Researcher: An exposed phenylalanine marks one end of a hydrophobic patch on our target, a PaaX-like protein from Sinobaca.

The target sequence is: MLRQLITSKTRLRLLLKFFVRSENEAYLRQLAKEFNDSANAVRVELLRLTSEELLLTRDAGNTIMYRANKDHEYFEDIQRLVWRFTKWEEMKEICESPAVKQIYLGEFNEEKSFEYIVVHDMDQAGAGHMIFPKQGAPISMMSQEQFEEQKKSRTSCFKIWDYSYLSQLTK

The starting minibinder is: MASEEERKFSLIALIAKLIKEYAKPPFGYTEEQVKEWLKEAIEILRRHGLDTKDLEEQYEELLRRGR

Predicted structure:
């Protein structure tokens, strides 16, 4: 009873990673790096979410890939909640800009919520015409060079979207 | 596999954590916005036939603080 309101930040990061965009797959060491967290901490939460059937696994060579279970009875409700809090649907318009390369969720410190980080290529024609959400999520826009520098100062930073995913849609 | 109590705990824990984390800047949801999300969360639990007592108590506490 008392423990039901106590949850780790790692568990929240996992739910955001996998439920903002259900196509996302990731493995343990990738997640530990992105979360700046110990592999053991991430493993514990991955096993719990898998035992709850919220995540599925598949073997990929020498590693296990995790993804959201879209058939779970709670899937749509969890995703709706996640989208409501993160305003992910408003971020989808940003993905239409050819200058946008990746989108991350990142944490600066314990006193701030997650923010979107949009990595762009300012050298692309029309990069100054990027679409911004009109009434949307808080966003940090930066070049790849700025991202590599700012990533060093963040508690965690995990990828949600990559522009290479568009080539999968056109094929 | 996970019991109903474990799944209920996970759902309640997610809702509570989302509210706590997204009340902080830069999102900074207000107490009124948090009340709206608690109502939606209570509805989700009811739709799944899950006990809503813990979340209803949190909602009632916010009403007392918001005055």
């Amino acid at each position: 009873m008392l423990r039901q309101l106590i949850t780790s930040k790692t568990r929240l990061r996992l739910l955001l990673k996998f439920f903002v965009r259900s196509e996302n797959e990731a493995y343990l060491r990738q997640l530990a790096k992105e979360f700046n967290d110990s592999a053991n901490a991430v493993r514990v939460e991955l096993l719990r979410l898998t035992s709850e059937e919220l995540l599925l696994t598949r073997d990929a060579g020498n590693t296990i890939m995790y993804r959201a279970n879209k058939d779970h009875e709670y899937f749509e409700d969890i995703q709706r909640l996640v989208w409501r809090f993160t305003k992910w649907e408003e971020m989808k318009e940003i993905c239409e800009s050819p200058a946008v390369k990746q989108i991350y969720l990142g944490e600066f410190n314990e006193e701030k919520s997650f923010e979107y980080i949009v990595v762009h290529d300012m050298d692309q024609a029309g990069a100054g015409h990027m679409i911004f959400p009109k009434q949307g999520a808080p966003i940090s826009m930066m070049s790849q060079e700025q991202f590599e520098e700012q990533k060093k100062s963040r508690t965690s930073c995990f990828k949600i979207w990559d522009y290479s995913y568009l080539s999968q849609l056109t094929k | 596999m996970a019991s109903e109590e474990e799944r209920k705990f996970s759902l309640i824990a997610l809702i509570a954590k989302l509210i706590k984390e997204y009340a902080k800047p830069p999102f900074g949801y207000t107490e009124e916005q948090v009340k709206e999300w608690l109502k939606e969360a209570i509805e989700i639990l009811r739709r799944h036939g899950l006990d809503t007592k813990d979340l209803e108590e949190q909602y009632e506490e916010l009403l007392r603080r918001g005055r």

How do they meet?

Modeller: All structures here, and all verdicts on whether binding rises, falls or holds, are computed rather than measured. The binder's first helix lies along target Leu12, Leu15, Tyr74, Ile78, Leu81 and that phenylalanine, Phe85. Its second helix meets target Asp77 and Arg84. Residues are the binder's unless I assign them to the target.

Researcher: Do p.Lys17Gln, p.Phe27Tyr and p.Leu50Ile strengthen its hold?

Modeller: Yes, predicted binding strengthens greatly. In helix 1, Gln17 hydrogen-bonds to the backbone of target Ser8 and removes a positive charge beside target Lys9, plausibly easing repulsion. In the loops, Tyr27 keeps only target Pro138 among its old partners, and position 50 still has no lasting contact. No single mutation can take the credit, and all three enter the parent sequence, the running best on which each round builds.

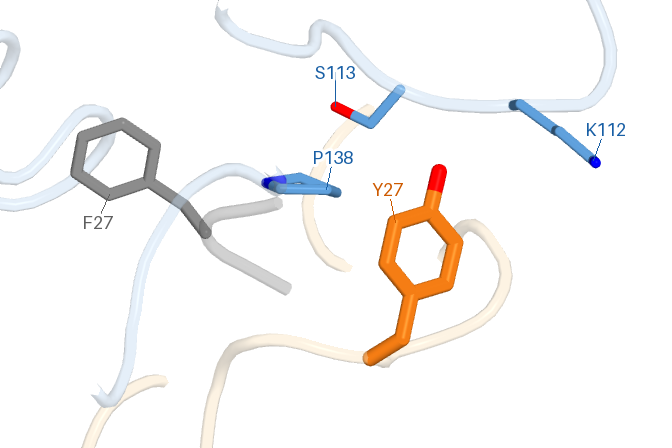
p.Phe27Tyr near target Lys112, Ser113 and Pro138, with the old binder overlaid on the new pose (old side chain gray, new orange, target blue). These views use one predicted model apiece and draw its polar contacts as dashes; the text follows the consensus of the predictions, so the two can differ.

Researcher: After p.Leu14Tyr and p.Ala41Arg, how well does it bind?

Modeller: Far less well, by prediction, with no reliable placement on the target. Leu14 sits against target Leu15, Ile78 and Val82, while Ala41 in helix 2 grazes target Leu81. Bulky, more polar replacements may not fit there.

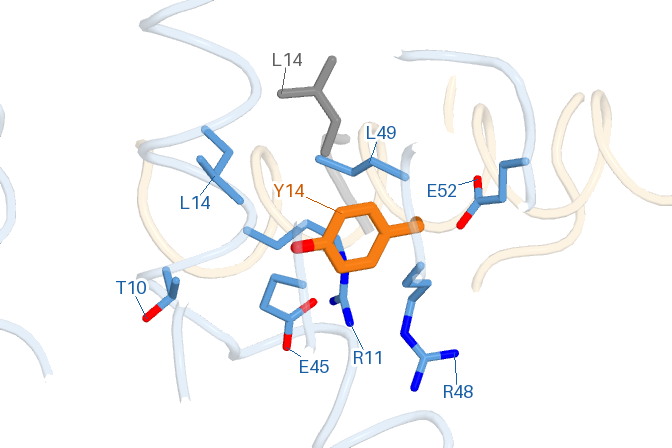
p.Leu14Tyr overlaid on the earlier pose, near target Arg11, Leu49 and Glu52.

Researcher: Would p.Arg7His with p.Glu40Trp make a stronger or weaker candidate?

Modeller: Weaker, the prediction suggests. His7 trades a salt bridge to target Glu73 for contacts with target Glu52, His72 and Tyr74. Trp40, in helix 2, still lies against target Arg80 and Arg84 but cannot pair with their charges. Either mutation could be responsible.

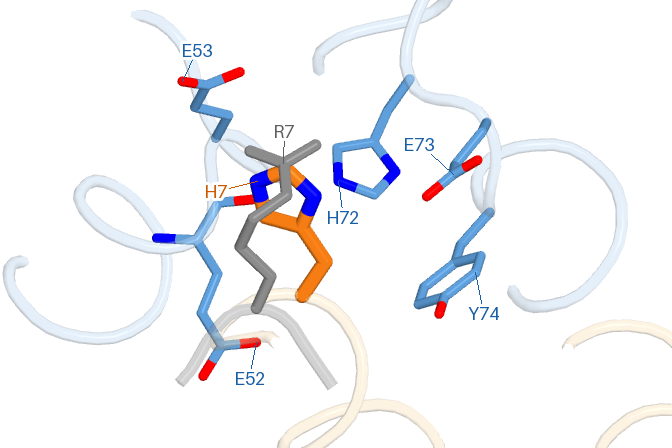
p.Arg7His beside target Glu52, His72, Glu73 and Tyr74.

Researcher: How do p.Glu21Arg and p.His48Arg look for binding?

Modeller: Very poor; modelled binding deteriorates sharply. Reversing the charge at 21 replaces a salt bridge to target Lys9 with one to target Glu107. Arg48 forms a salt bridge with target Asp77, where histidine makes a hydrogen bond. New charge pairs apparently do not make up for the original fit.

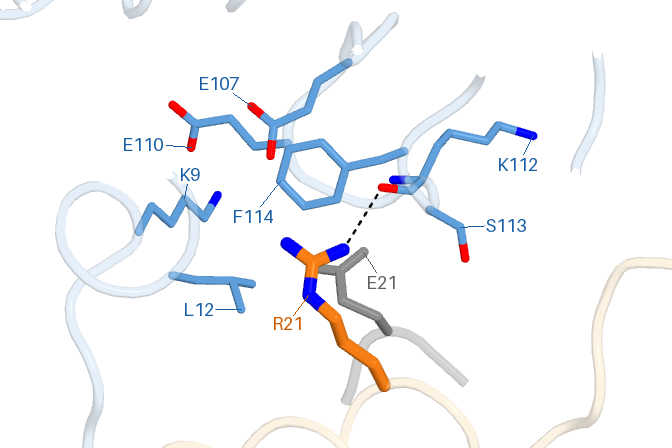
p.Glu21Arg among target Lys9, Leu12, Glu107 and Phe114.

Researcher: Give me a call on p.Lys20Asn with p.Glu36Lys: keep, cut or indifferent?

Modeller: Cut; computed binding worsens greatly. Position 20 only brushes target Thr7 either way, and position 36 loses a marginal contact with target Arg84. Lysine might repel that arginine, but the contacts do not explain so large a drop.

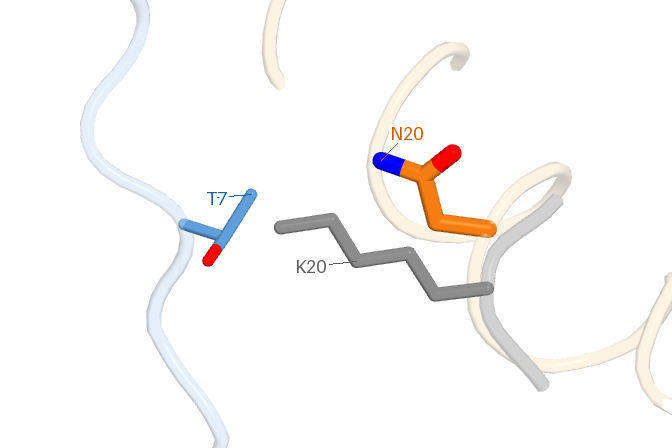
p.Lys20Asn near target Thr7.

Researcher: Is the variant with p.Ala2Lys, p.Ala41Lys and p.Arg47Gln worse than the parent sequence?

Modeller: Yes, it is predicted to be much worse, and its position on the target is uncertain. Glutamine cannot preserve Arg47's salt bridge to target Asp77, and long lysines replace alanines that scarcely reach the target. A positive charge at 41 again accompanies a lost pose, though its effect is not isolated.

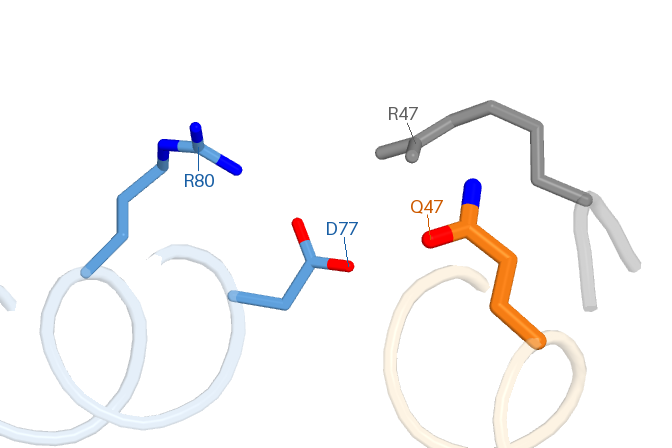
p.Arg47Gln overlaid on the earlier pose, beside target Asp77 and Arg80.

Researcher: Do p.Lys8Ile and p.Tyr22Leu tighten the binder's grip?

Modeller: No, predicted binding weakens. Ile8 makes fuller contact with target Tyr74, and Leu22 still meets target Phe85. Leucine may be a poorer partner for that ring than tyrosine.

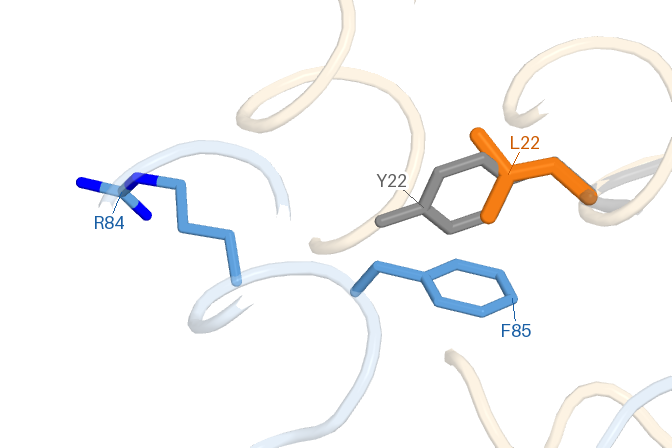
p.Tyr22Leu beside target Arg84 and Phe85.

Researcher: How well does it bind after p.Phe9Arg and p.Pro25Ile?

Modeller: Probably less well, as modelled. Phe9 rests against target Leu5, Arg11 and Arg48, whereas Arg9 finds no stable partner, perhaps repelled by those arginines. Loop position 25 loses only a glancing contact with target Glu111.

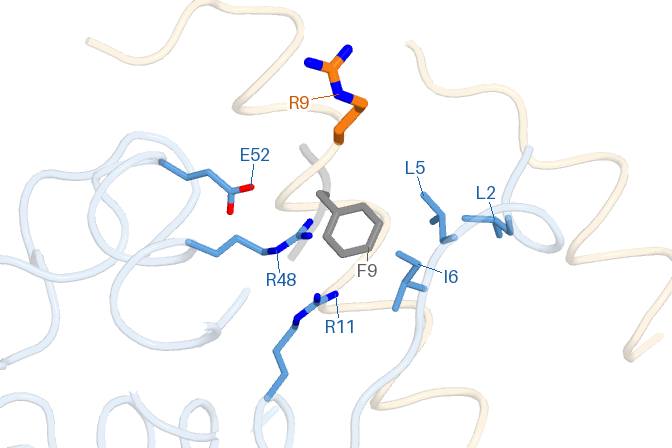
p.Phe9Arg near target Leu5, Arg11 and Arg48.

Researcher: Would p.Gln17Lys, p.Tyr29Trp and p.Gln33Phe give a stronger or weaker binder?

Modeller: Much weaker, it seems from the prediction. Lys17 loses glutamine's hydrogen bond to target Ser8. In the loop, Trp29 lacks tyrosine's hydroxyl and loses the bonds to the backbone of target Phe85 and Ala137. Phe33 gives up a bond to target Gln135. The combined loss of polar anchors is a plausible cause.

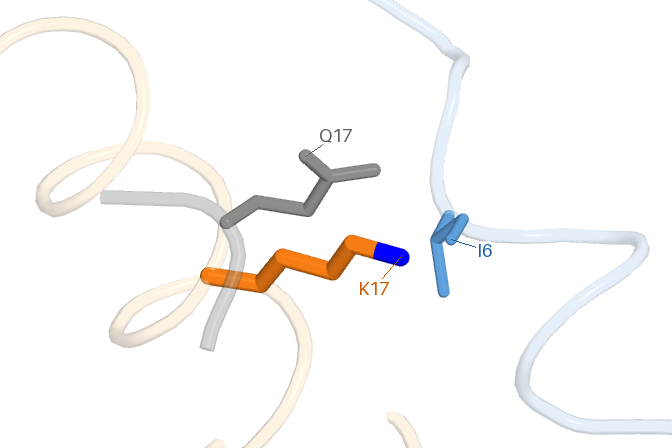
p.Gln17Lys near target Ile6, with the old binder overlaid on the new pose.

Researcher: How does p.Ile15Val with p.Glu40Ser look?

Modeller: Unremarkable, with predicted binding about unchanged. The shorter Val15 hardly reaches target Leu81, and Ser40 loses the salt bridges to target Arg80 and Arg84, so those bridges appear dispensable. The parent sequence stays as it is.

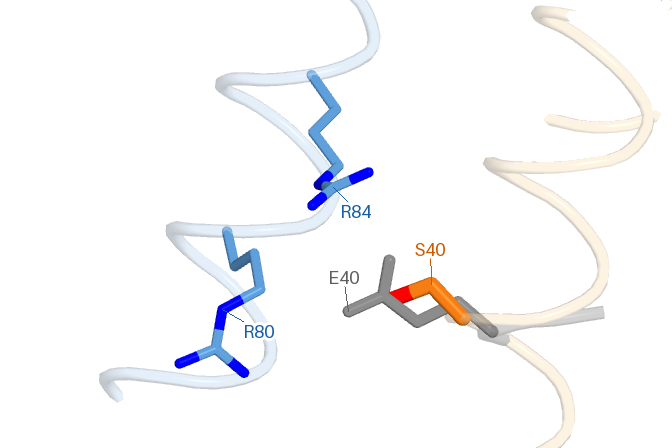
p.Glu40Ser beside target Arg80 and Arg84.

Researcher: Keep, cut or indifferent on p.Leu11Arg with p.Ala16Val?

Modeller: Cut; expected binding falls steeply, and no dependable pose emerges. Leu11 lies against target Tyr74, while Ala16 has no regular partner. A charge in the hydrophobic face is the likelier culprit.

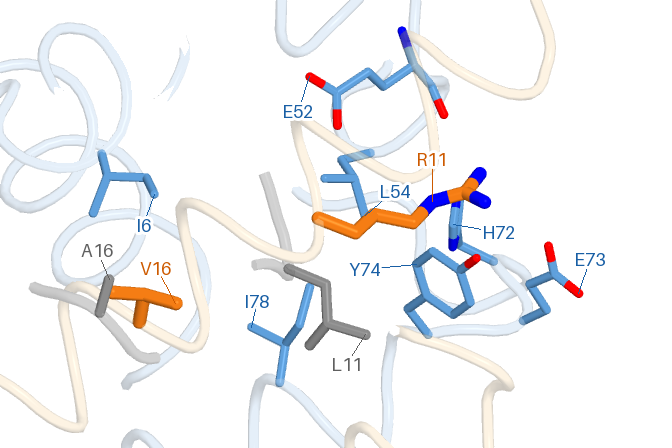
p.Leu11Arg and p.Ala16Val overlaid on the earlier pose, near target Ile6, Tyr74 and Ile78.

Researcher: Is p.Ala16Asp with p.Leu18Gln worse than the parent sequence?

Modeller: Yes, computed binding is worse. Position 16 remains unengaged. Gln18 keeps contact with target Phe85 and bonds to the backbone of target Leu81, but leaves target Leu12. An amide probably suits this oily surface less than leucine.

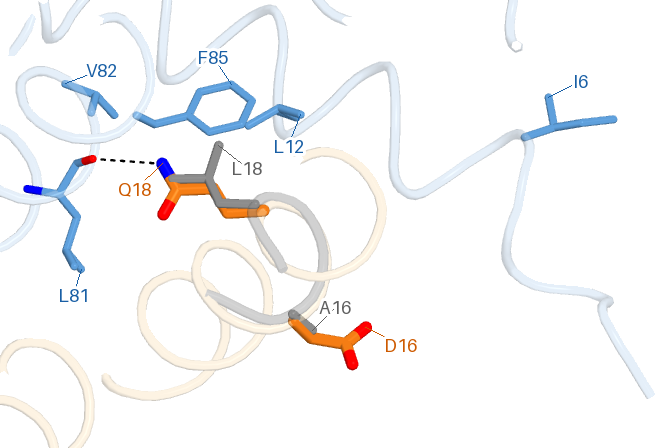
p.Leu18Gln and p.Ala16Asp with target Ile6, Leu12, Leu81 and Phe85.

Researcher: Do p.Leu11Val, p.Leu14Phe and p.Glu40Gln strengthen binding?

Modeller: No, it is predicted to weaken greatly. Val11 adds contact with target Ile78, Phe14 adds target Leu12, and Gln40 swaps its salt bridges for a hydrogen bond to target Arg84. Meanwhile, hydrogen bonds from Ser10, Gly28 and Gln33 disappear. The larger ring at 14 may disturb how the binder seats.

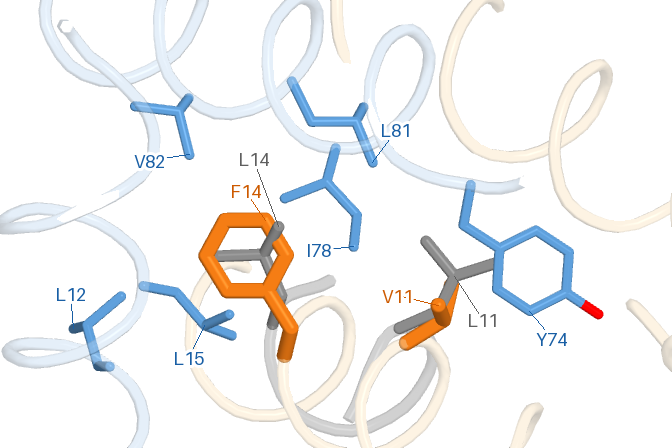
p.Leu14Phe and p.Leu11Val among target Leu12, Leu15, Tyr74 and Ile78.

Researcher: After p.Leu11Tyr, p.Leu14Trp and p.Gln33His, how well does it bind?

Modeller: Probably far less well, and the modelled pose moves. Trp14 leaves target Leu15, Ile78 and Val82 for target Arg11, suggesting it is too big for the hollow. Tyr11 stays on target Tyr74, while His33 exchanges target Gln135 for target Lys87.

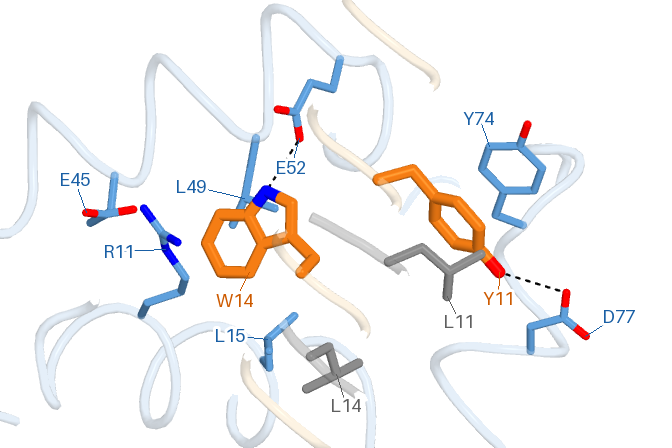
p.Leu14Trp and p.Leu11Tyr near target Arg11, Leu15 and Tyr74, with the old binder overlaid on the new pose.

Researcher: Would p.Pro26Lys with p.Asp54Glu be a stronger or weaker candidate?

Modeller: Stronger, by prediction. Pro26 has no lasting contact, but Lys26 reaches from the loop to target Ser113 and forms a salt bridge with target Glu111. In helix 3, the longer Glu54 settles against target Met1 and Leu2. Both may help by extending the interface, and both join the parent sequence.

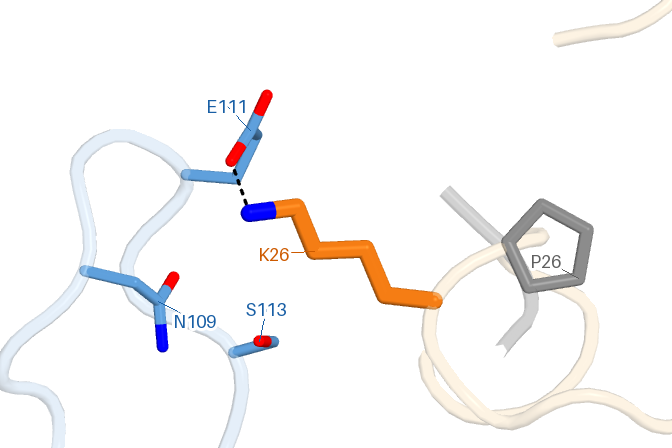
p.Pro26Lys near target Asn109, Glu111 and Ser113.

Researcher: How do p.Leu18Tyr and p.His48Val look?

Modeller: Very poor; computed binding deteriorates badly and the binder shifts. Tyr18 meets target Leu81 and Phe85 but loses target Leu12, Leu15 and Val82, possibly through crowding. Val48 still touches target Tyr74 but cannot hydrogen-bond to target Asp77.

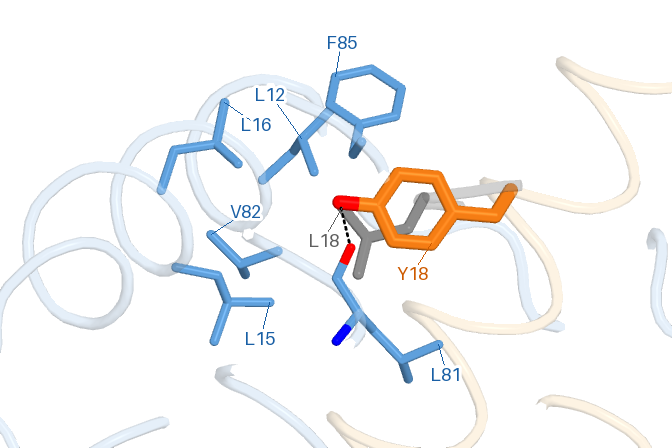
p.Leu18Tyr among target Leu12, Leu15, Leu81, Val82 and Phe85.

Researcher: What is your call on p.Leu14Ile with p.Trp37Phe?

Modeller: Keep; predicted binding improves, and both enter the parent sequence. Ile14 retains target Leu15 and exchanges target Arg11, which leucine touches in the latest pose, for the hydrophobic target Ile78. In helix 2, Phe37 retains target Arg84 and moves from target Phe85 to Leu81. Together they may fit the patch more snugly.

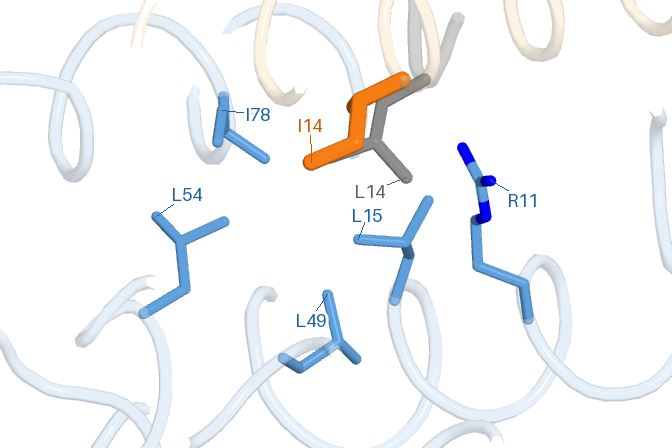
p.Leu14Ile among target Arg11, Leu15 and Ile78.

Researcher: Is p.Tyr22Phe with p.Phe37Leu worse than that parent sequence?

Modeller: Yes, modelled binding is worse. Phe22 preserves contact with target Arg84 and Phe85, but Leu37 loses target Leu81, and Tyr29 loses its bond to the backbone of target Arg84. Either the missing hydroxyl or the missing ring could matter.

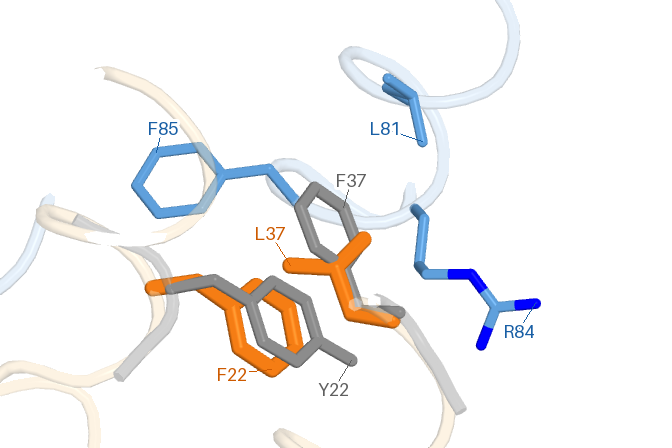
p.Phe37Leu and p.Tyr22Phe beside target Leu81, Arg84 and Phe85.

Researcher: Which design is best overall?

Modeller: The one carrying p.Leu14Ile, p.Lys17Gln, p.Pro26Lys, p.Phe27Tyr, p.Trp37Phe, p.Leu50Ile and p.Asp54Glu, which is predicted to bind far better than the start.

Its sequence is: MASEEERKFSLIAIIAQLIKEYAKPKYGYTEEQVKEFLKEAIEILRRHGIDTKELEEQYEELLRRGR

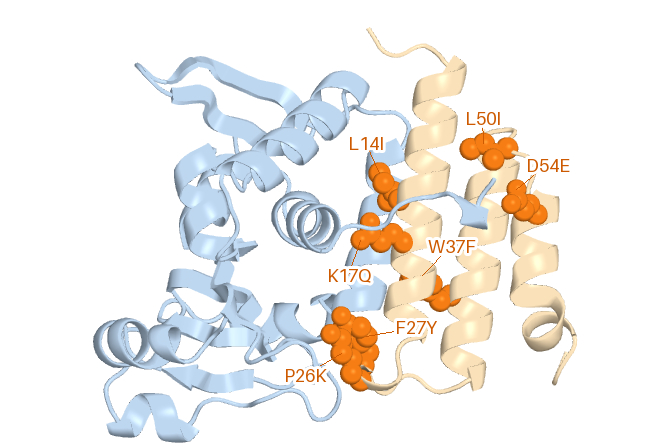
The final complex, with the target pale blue, the binder pale orange and side chains that differ from the start as orange spheres.

Researcher: What does this target want from a binder?

Modeller: Mutations come in groups here, so preferences at single positions are inferences. The predictions favor an aliphatic face on helix 1, with Leu11, Ile14, Ile15 and Leu18 covering target Leu15, Tyr74, Ile78 and Leu81. Around target Arg84 and Phe85, they favor aromatics: Tyr22, Tyr27, Tyr29 and Phe37. Phe9 adds hydrophobic contact near the target's amino terminus.

At the rim, they favor polar partners: Gln17 for the backbone of target Ser8, Lys26 for the target loop around Glu111, Arg47 and His48 for target Asp77, and Glu54 for target Met1 and Leu2. Smaller residues at 15 and 40 seem tolerated. They disfavor aromatic rings at 14, glutamine or tyrosine at 18, and positive charges at 9, 11, 17, 21 and 41.